User: What is the target, and where does the binder sit on it?

Advisor: The target is an antibiotic biosynthesis monooxygenase from Cobetia, possibly just one domain of it. The site consists mostly of strand residues, with neighbouring helical positions and a loop residue. The binder is a nanobody of 123 residues. All structures and binding effects described here come from computational prediction, and none is a laboratory measurement.

User: These are the sequences, each numbered sequentially along its chain rather than by an antibody scheme.

Target: MIWVVATVTAKQGHGKDVFNELCAVAPTVREEDGCHAYHPCLDSERVASKDNEARPDTITVVEAWESHDALQAHRETEHMQRFRDNAGEWITDGDIRILSPAG

Starting nanobody: QVQLVESGGGLAKPGGSLRLSCVATGTLSLSDNVGWYRQAPGKDRELVAEIRFFGIKNYADSVKGRFTISRDDAKNAVYLQMSDLKSEDTAVYYCNIASKRYRGSTVERYDYWGQGTRVTVSS

This is the structural model for those sequences.
């Protein structure tokens, strides 16, 4: 099992648009073979401080996949292509961290 | 250190097709942007096509509908399928990989370039 943290940076003022598109696709992603978790997240407004100030145009997707092959298959799905078609104009930057959980 | 080797350039007639290939010596990261640029004689290097993080594709207006970029991560390869070639497509084509490395809150950006492959379109 692998965990994935994807950080998506939206064009200023478009964080909600990207978030909404991720939320729209998420139920379909959770039905994919080998998906154990798929959670689009916004920074919490309830826990705001100088050290954890909310970023309105940053979306964090926390994922768990059975294997690297399952993650690769996920990226090739038709519903993820539709997400890219719908939201790609609003996305300016991103990063993907693939994690091996301890224990 | 990433090294890029382009191939597939050559001479083509207007309306013809070519497929450019770029093979990297290291594993391509899913976070890397990969792309093709071109430089015609006497002109600045310009973006032709790219695949950004998350698979987002961008094309220069001049090549939309005629060129297709793809990547094959198993082969560490990036491709440019060129169709309906025009004399204006004559240039040296360069493969590019743009990588990011995070160091705390700082992002370091690295560009890797191939040596180029020449495409000539003439009647």
């Amino acid at each position: 099992m692998i965990w994935v943290v994807a950080t998506v940076t939206a064009k200023q003022g478009h964080g909600k648009d990207v978030f909404n598109e991720l939320c729209a696709v998420a139920p379909t992603v959770r039905e994919e073979d080998g998906c154990h978790a798929y959670h689009p997240c916004l920074d919490s407004e309830r826990v705001a401080s100088k050290d954890n100030e909310a970023r309105p145009d940053t979306i964090t997707v926390v994922e768990a996949w059975e294997s690297h092959d399952a993650l690769q298959a996920h990226r090739e799905t038709e519903h993820m292509q539709r997400f890219r078609d719908n939201a790609g104009e609003w996305i300016t930057d991103g990063d993907i961290r693939i994690l091996s959980p301890a224990g | 250190q990433v090294q890029l080797v382009e191939s597939g350039g050559g001479l083509a007639k207007p309306g013809g097709s070519l497929r450019l290939s770029c093979v990297a010596t290291g594993t391509l990261s899913l976070s890397d942007n990969v792309g093709w640029y071109r430089q015609a004689p006497g002109k600045d290097r310009e973006l032709v096509a790219e695949i950004r993080f998350f698979g987002i594709k961008n094309y220069a207006d001049s090549v939309k509908g005629r060129f297709t970029i793809s990547r094959d991560d198993a082969k560490n390869a990036v491709y440019l399928q060129m169709s309906d070639l025009k004399s204006e497509d004559t240039a040296v084509y360069y493969c590019n990989i743009a990588s990011k490395r995070y160091r705390g809150s700082t992002v370091e950006r690295y560009d890797y370039w191939g040596q180029g492959t020449r495409v000539t379109v003439s009647s």

How do they meet?

Advisor: In the nanobody's CDR1, Leu30 rests against target Arg75, while Ser31 hydrogen-bonds to target Asp95 and the backbone of Ile96. In CDR2, Phe53 lies along the target from Ile91 to Gly94, and Ile56 also touches Ile91. Binder Phe54 covers target Ala6, Val8, Gly94 and Ile96, and makes a backbone hydrogen bond to Arg84. In CDR3, Lys100 and Arg109 form salt bridges with target Asp93, Lys100 also bonds to the Gly94 backbone, and Tyr102 leans on Asp95.

User: What does Ser99Arg do to the nanobody?

Advisor: It is predicted to be tolerated, with no real change from the starting design. Neither serine nor arginine at this CDR3 position keeps a steady contact with the target, so the added charge apparently finds no partner. The mutation is not carried forward.

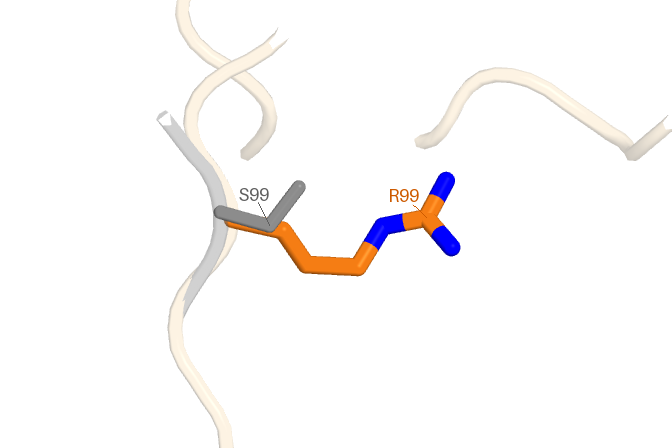
Ser99Arg, with the old side chain in gray and the new one in orange; target residues, blue in the close-ups, are too distant to be drawn here. In every panel, a dashed line is a polar contact in that particular model; the text follows the consensus of the predictions, so the two can differ.

User: And Gly55Leu?

Advisor: Gly55Leu is predicted to stabilize the complex. Glycine at this CDR2 position only grazes target Arg84, whereas leucine settles against both Arg75 and Arg84 on the helical side of the site. Arginine has a stretch of hydrocarbon below its charged tip, and leucine probably gains by covering that surface without adding a charge of its own. This mutant becomes the current lead.

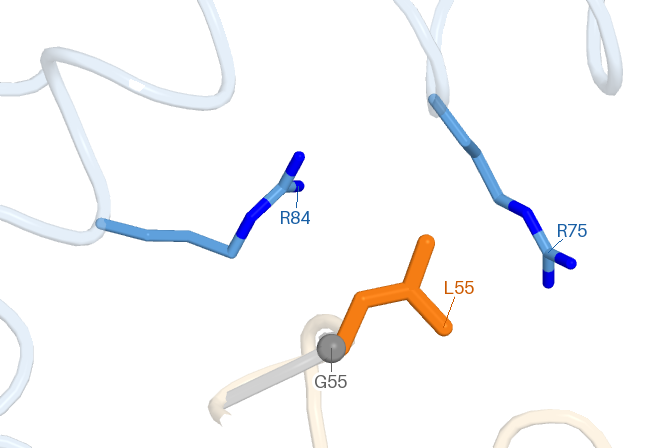
Gly55Leu beside target Arg75 and Arg84.

User: How does Phe53Trp fare?

Advisor: The mutation is predicted to be damaging. In the current lead, binder Phe53 in CDR2 lies against target Ile91, Asp93 and Gly94. With tryptophan, the nanobody cannot be placed reliably, so there are no new contacts to interpret. The larger ring may be too bulky so close to the strand, though that is only an inference. Phe53 stays for this step.

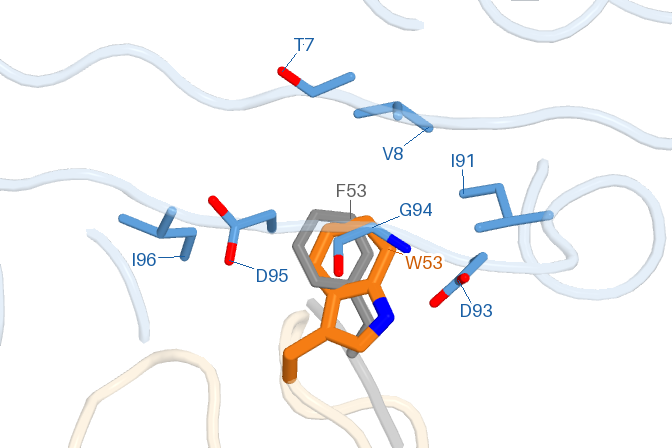
Phe53Trp with target residues including Ile91, Asp93, Gly94 and Ile96.

User: What about Phe54Val?

Advisor: It is predicted to destabilize the complex. The ring of binder Phe54, also in CDR2, reaches target Ala6, Val8 and Ile96, a nonpolar patch spanning two strands. Valine retains the backbone hydrogen bond to target Arg84 but gives up the side-chain contacts. It is hydrophobic, yet seemingly too short to reach the patch, and the current lead is unchanged.

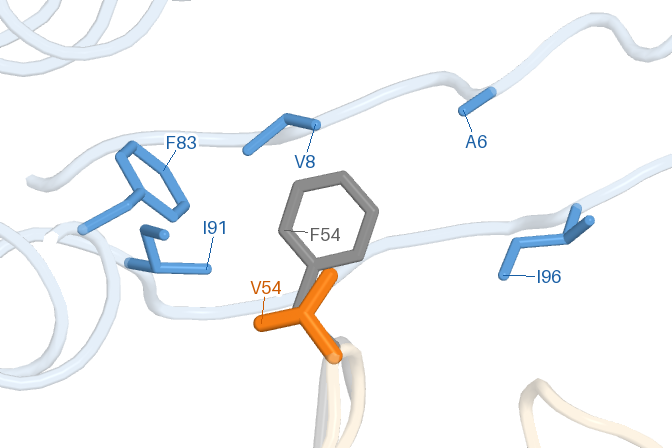
Phe54Val near target Ala6, Val8, Phe83, Ile91 and Ile96.

User: What happens with Leu55Lys?

Advisor: Relative to the current lead, this mutant is predicted to be damaging. Lysine touches target Arg75 and Arg84 as leucine does, and even adds a salt bridge to target Glu76. It also puts a positive charge beside those arginines, which plausibly costs more than the salt bridge returns. Leu55 is kept.

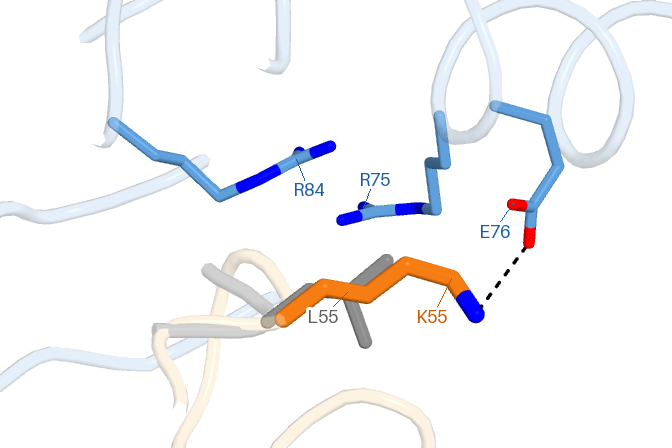
Leu55Lys among target Arg75, Glu76 and Arg84.

User: What is the effect of Ser31Asn?

Advisor: Ser31Asn is predicted to be advantageous. Asparagine at this CDR1 position preserves serine's hydrogen bonds to target Asp95 and the Ile96 backbone, and its larger side chain also fits against both residues. Elsewhere, binder Arg109 loses its salt bridge with target Asp93, but the closer fit seems to outweigh that. The current lead now carries Gly55Leu+Ser31Asn.

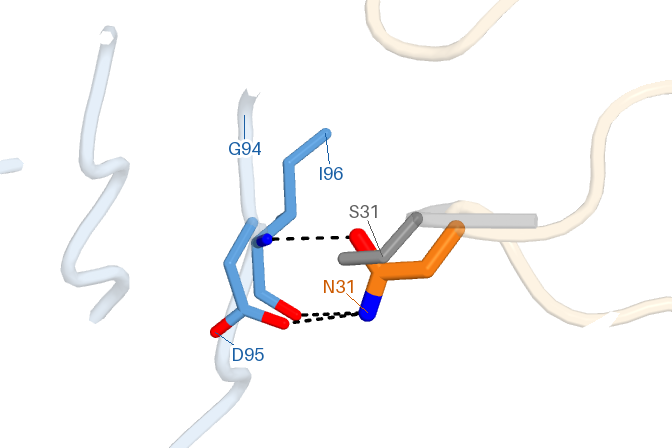
Ser31Asn next to target Gly94, Asp95 and Ile96.

User: And Ala98Ile?

Advisor: It is predicted to be tolerated, leaving the design about level with the current lead. Binder position 98 in CDR3 has no lasting contact with the target as either alanine or isoleucine, so the extra hydrophobic bulk appears to add nothing to the interface. Alanine remains.

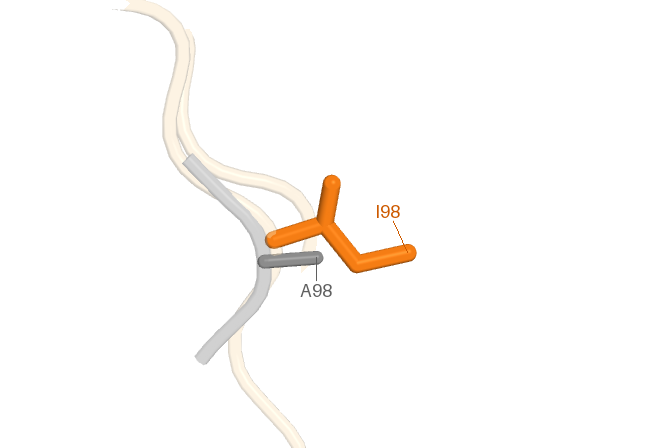
Ala98Ile, with no target residue near enough to be drawn.

User: What does Phe53Val do?

Advisor: This mutation is predicted to stabilize the complex by a large margin. Phenylalanine runs along target Ile91, Thr92, Asp93 and Gly94, whereas valine sits against Gly94 and Ile96. The neighbouring binder Phe54 also picks up a contact with target Ile91. A compact side chain probably lets CDR2 seat more snugly on the strand, which would fit the poor result with tryptophan too. Val53 joins Leu55 and Asn31 in the current lead.

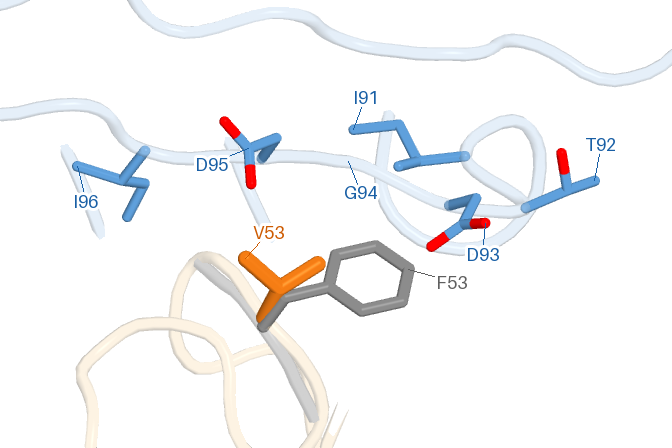
Phe53Val along the target stretch from Ile91 to Ile96.

User: How about Asn31Leu?

Advisor: Asn31Leu is predicted to be damaging. Leucine is close to asparagine in size and still touches target Asp95 and Ile96, but its side chain cannot form hydrogen bonds, and those to Asp95 and the Ile96 backbone disappear. Binder Phe54 gains a contact with target Ala6, evidently too little to compensate. The comparison suggests that polarity matters here as well as shape, and Asn31 is retained.

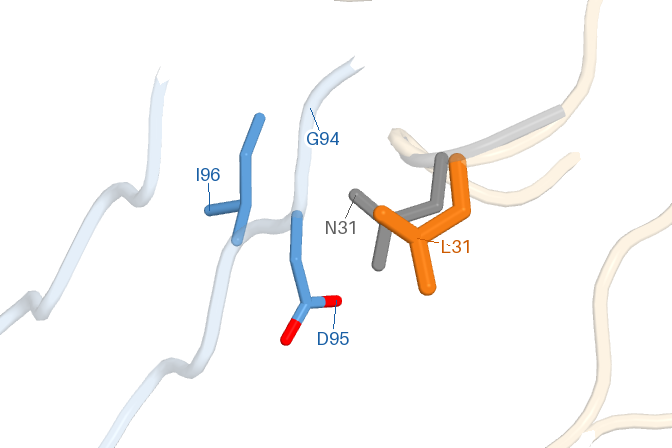
Asn31Leu next to target Gly94, Asp95 and Ile96.

User: What is the prediction for Phe54Thr?

Advisor: It is predicted to destabilize the complex severely. In the current lead, Phe54 nestles among target Val8, Ile91, Gly94 and Ile96 and has its backbone hydrogen bond to Arg84. Threonine merely brushes Arg84, Ile91, Asp93 and Gly94.

Other contacts shift as well. Binder Leu30 trades target Ile96 and Ile98 for His68 and Leu71, while binder Arg52 swaps its hydrogen bond to the Ile91 backbone for a salt bridge with Asp93. These changes suggest that the ring helps anchor the whole nanobody, a job that a small polar residue does poorly. The mutant is set aside.

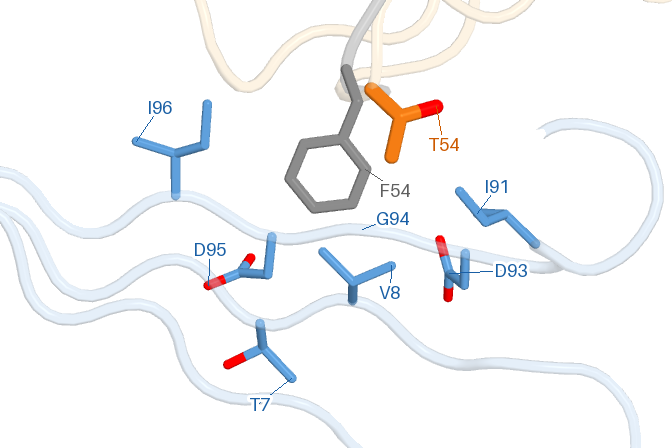
Phe54Thr with target residues including Val8, Ile91, Asp93, Gly94 and Ile96.

User: And Leu55Arg?

Advisor: The mutant is predicted to be damaging. Like lysine, arginine keeps leucine's contacts with target Arg75 and Arg84 and forms a salt bridge with Glu76, but its positive charge lies close to that of Arg75. Both basic residues fall short of leucine, which points to charge repulsion as the likely cost. The current lead keeps Leu55.

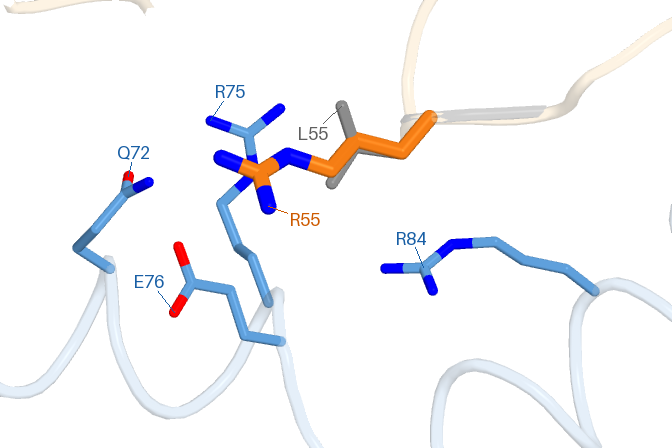
Leu55Arg among target Gln72, Arg75, Glu76 and Arg84.

User: What does Asn31Ile do?

Advisor: Asn31Ile is predicted to be highly damaging. Where asparagine hydrogen-bonds to and fits against target Asp95 and Ile96, isoleucine holds no steady contact at all. Adjacent binder Leu30 also loses target Arg75, Ile96 and Ile98. Binder Val53 gains target Asp93 and binder Ile56 gains Arg84, but CDR1 seems to have come away from the surface. Isoleucine lacks a polar group, as leucine does, and its branch near the backbone may make the fit poorer still. It is not adopted.

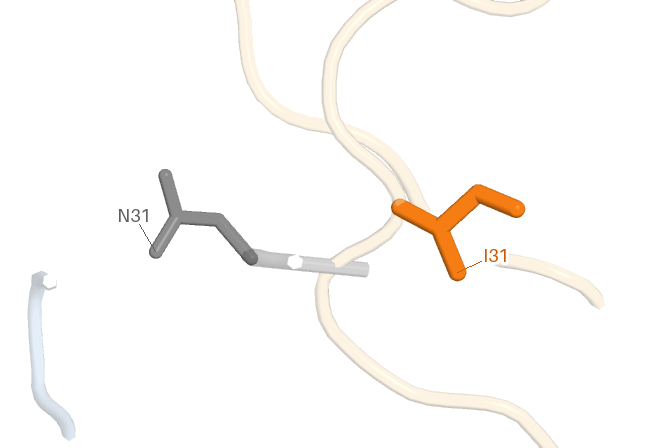
Asn31Ile, with the old binder laid onto the new pose and no target residue close enough to be drawn.

User: How does Tyr102Arg compare?

Advisor: It is predicted to be tolerated, with no appreciable gain or loss. Binder Tyr102 in CDR3 lies against target Asp95 and hydrogen-bonds to it. Arginine might be expected to pair with that aspartate, but it makes no consistent contact with the target. Since losing the tyrosine's contacts has so little effect, they are probably peripheral. The current lead stands.

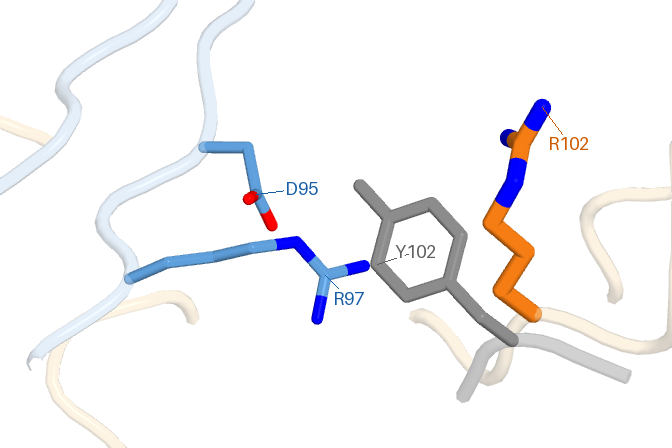
Tyr102Arg near target Asp95 and Arg97.

User: What about Asn31Tyr?

Advisor: This one is predicted to destabilize the complex strongly. Tyrosine still touches target Ile96 and bonds to its backbone, but asparagine's hydrogen bond and close fit with Asp95 are gone. Binder Leu30 loses target Ile96, and binder Phe54 loses Ile91 while gaining Ala6; binder Ile56 gains target Arg84. The ring is probably too large for a spot that suits a short polar side chain, and it seems to displace its neighbours. Asn31 stays.

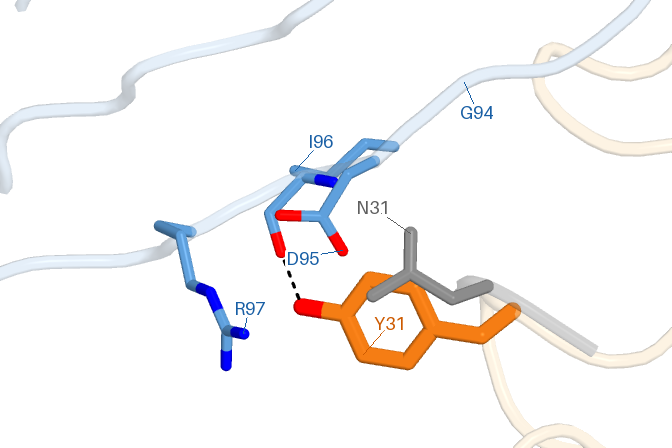
Asn31Tyr beside target Gly94, Asp95, Ile96 and Arg97.

User: And Phe54His?

Advisor: Phe54His is predicted to be damaging. Histidine keeps the contacts with target Val8 and Ile96 and the backbone hydrogen bond to Arg84, and adds a hydrogen bond to the backbone of target Thr7. Binder Ile56 also gains target Arg84. However, phenylalanine's contacts with Ile91 and Gly94 are lost. A smaller, more polar ring presumably covers this greasy patch less well, in keeping with the valine and threonine mutants. The current lead retains Phe54.

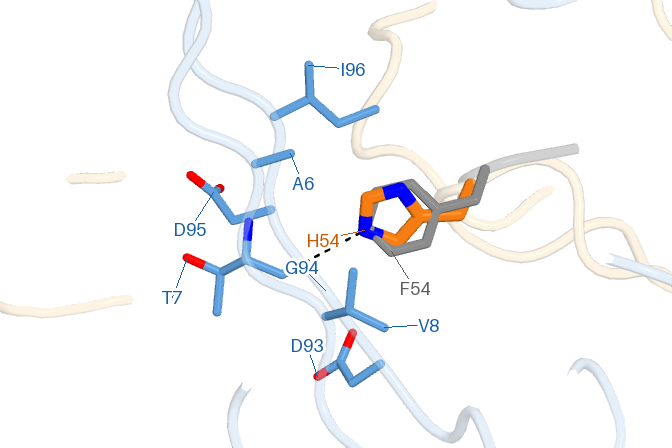
Phe54His with target residues including Thr7, Val8, Gly94 and Ile96.

User: What happens with Tyr102Asn?

Advisor: The mutation is predicted to be tolerated, performing much like the current lead. Asparagine gives up tyrosine's hydrogen bond and close contact with target Asp95, and only skims Asp95 and Arg97. As with arginine, the position appears to contribute little. Tyr102 is left in place.

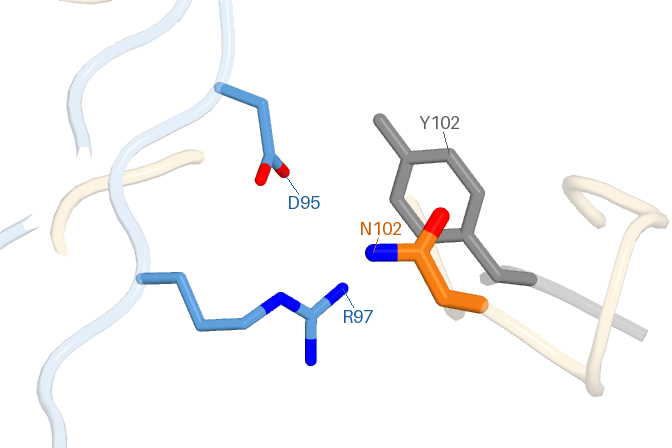
Tyr102Asn near target Asp95 and Arg97.

User: Which design comes out best overall?

Advisor: The nanobody with Ser31Asn+Phe53Val+Gly55Leu. It is predicted to form a far more stable complex than the starting design, and its interface is modelled with confidence, although real binding remains unknown.

Its sequence is: QVQLVESGGGLAKPGGSLRLSCVATGTLSLNDNVGWYRQAPGKDRELVAEIRVFLIKNYADSVKGRFTISRDDAKNAVYLQMSDLKSEDTAVYYCNIASKRYRGSTVERYDYWGQGTRVTVSS

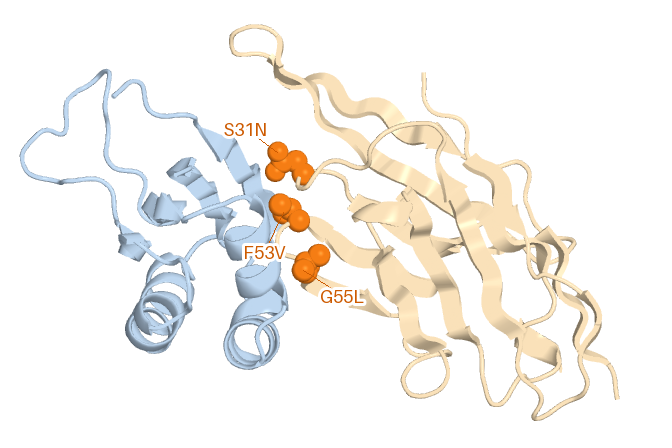
The whole final complex, with the target in pale blue, the binder in pale orange and the side chains that differ from the start as orange spheres.

User: So what does this target want from a binder?

Advisor: The predictions favor a large nonpolar ring at binder position 54, where phenylalanine covers target Val8, Ile91, Gly94 and Ile96. Beside it, they favor compact valine at 53, against target Gly94 and Ile96, and uncharged leucine at 55, against target Arg75 and Arg84. Position 31 does best with a short polar side chain, asparagine above all, that hydrogen-bonds to target Asp95 and the Ile96 backbone.

In the final model, binder Leu30 and Ile56 add nonpolar contacts, Arg52 bonds to the target's Ile91 backbone, and Lys100 and Arg109 both pair with target Asp93, although none of these positions is tested by mutation. The changes tried at binder positions 98, 99 and 102 make little difference.

The predictions argue against bulky rings at 53, smaller or more polar residues at 54, positive charge at 55, and hydrophobic or aromatic residues at 31. An extra salt bridge or hydrogen bond is not enough when the side chain is otherwise a poor match for its surroundings.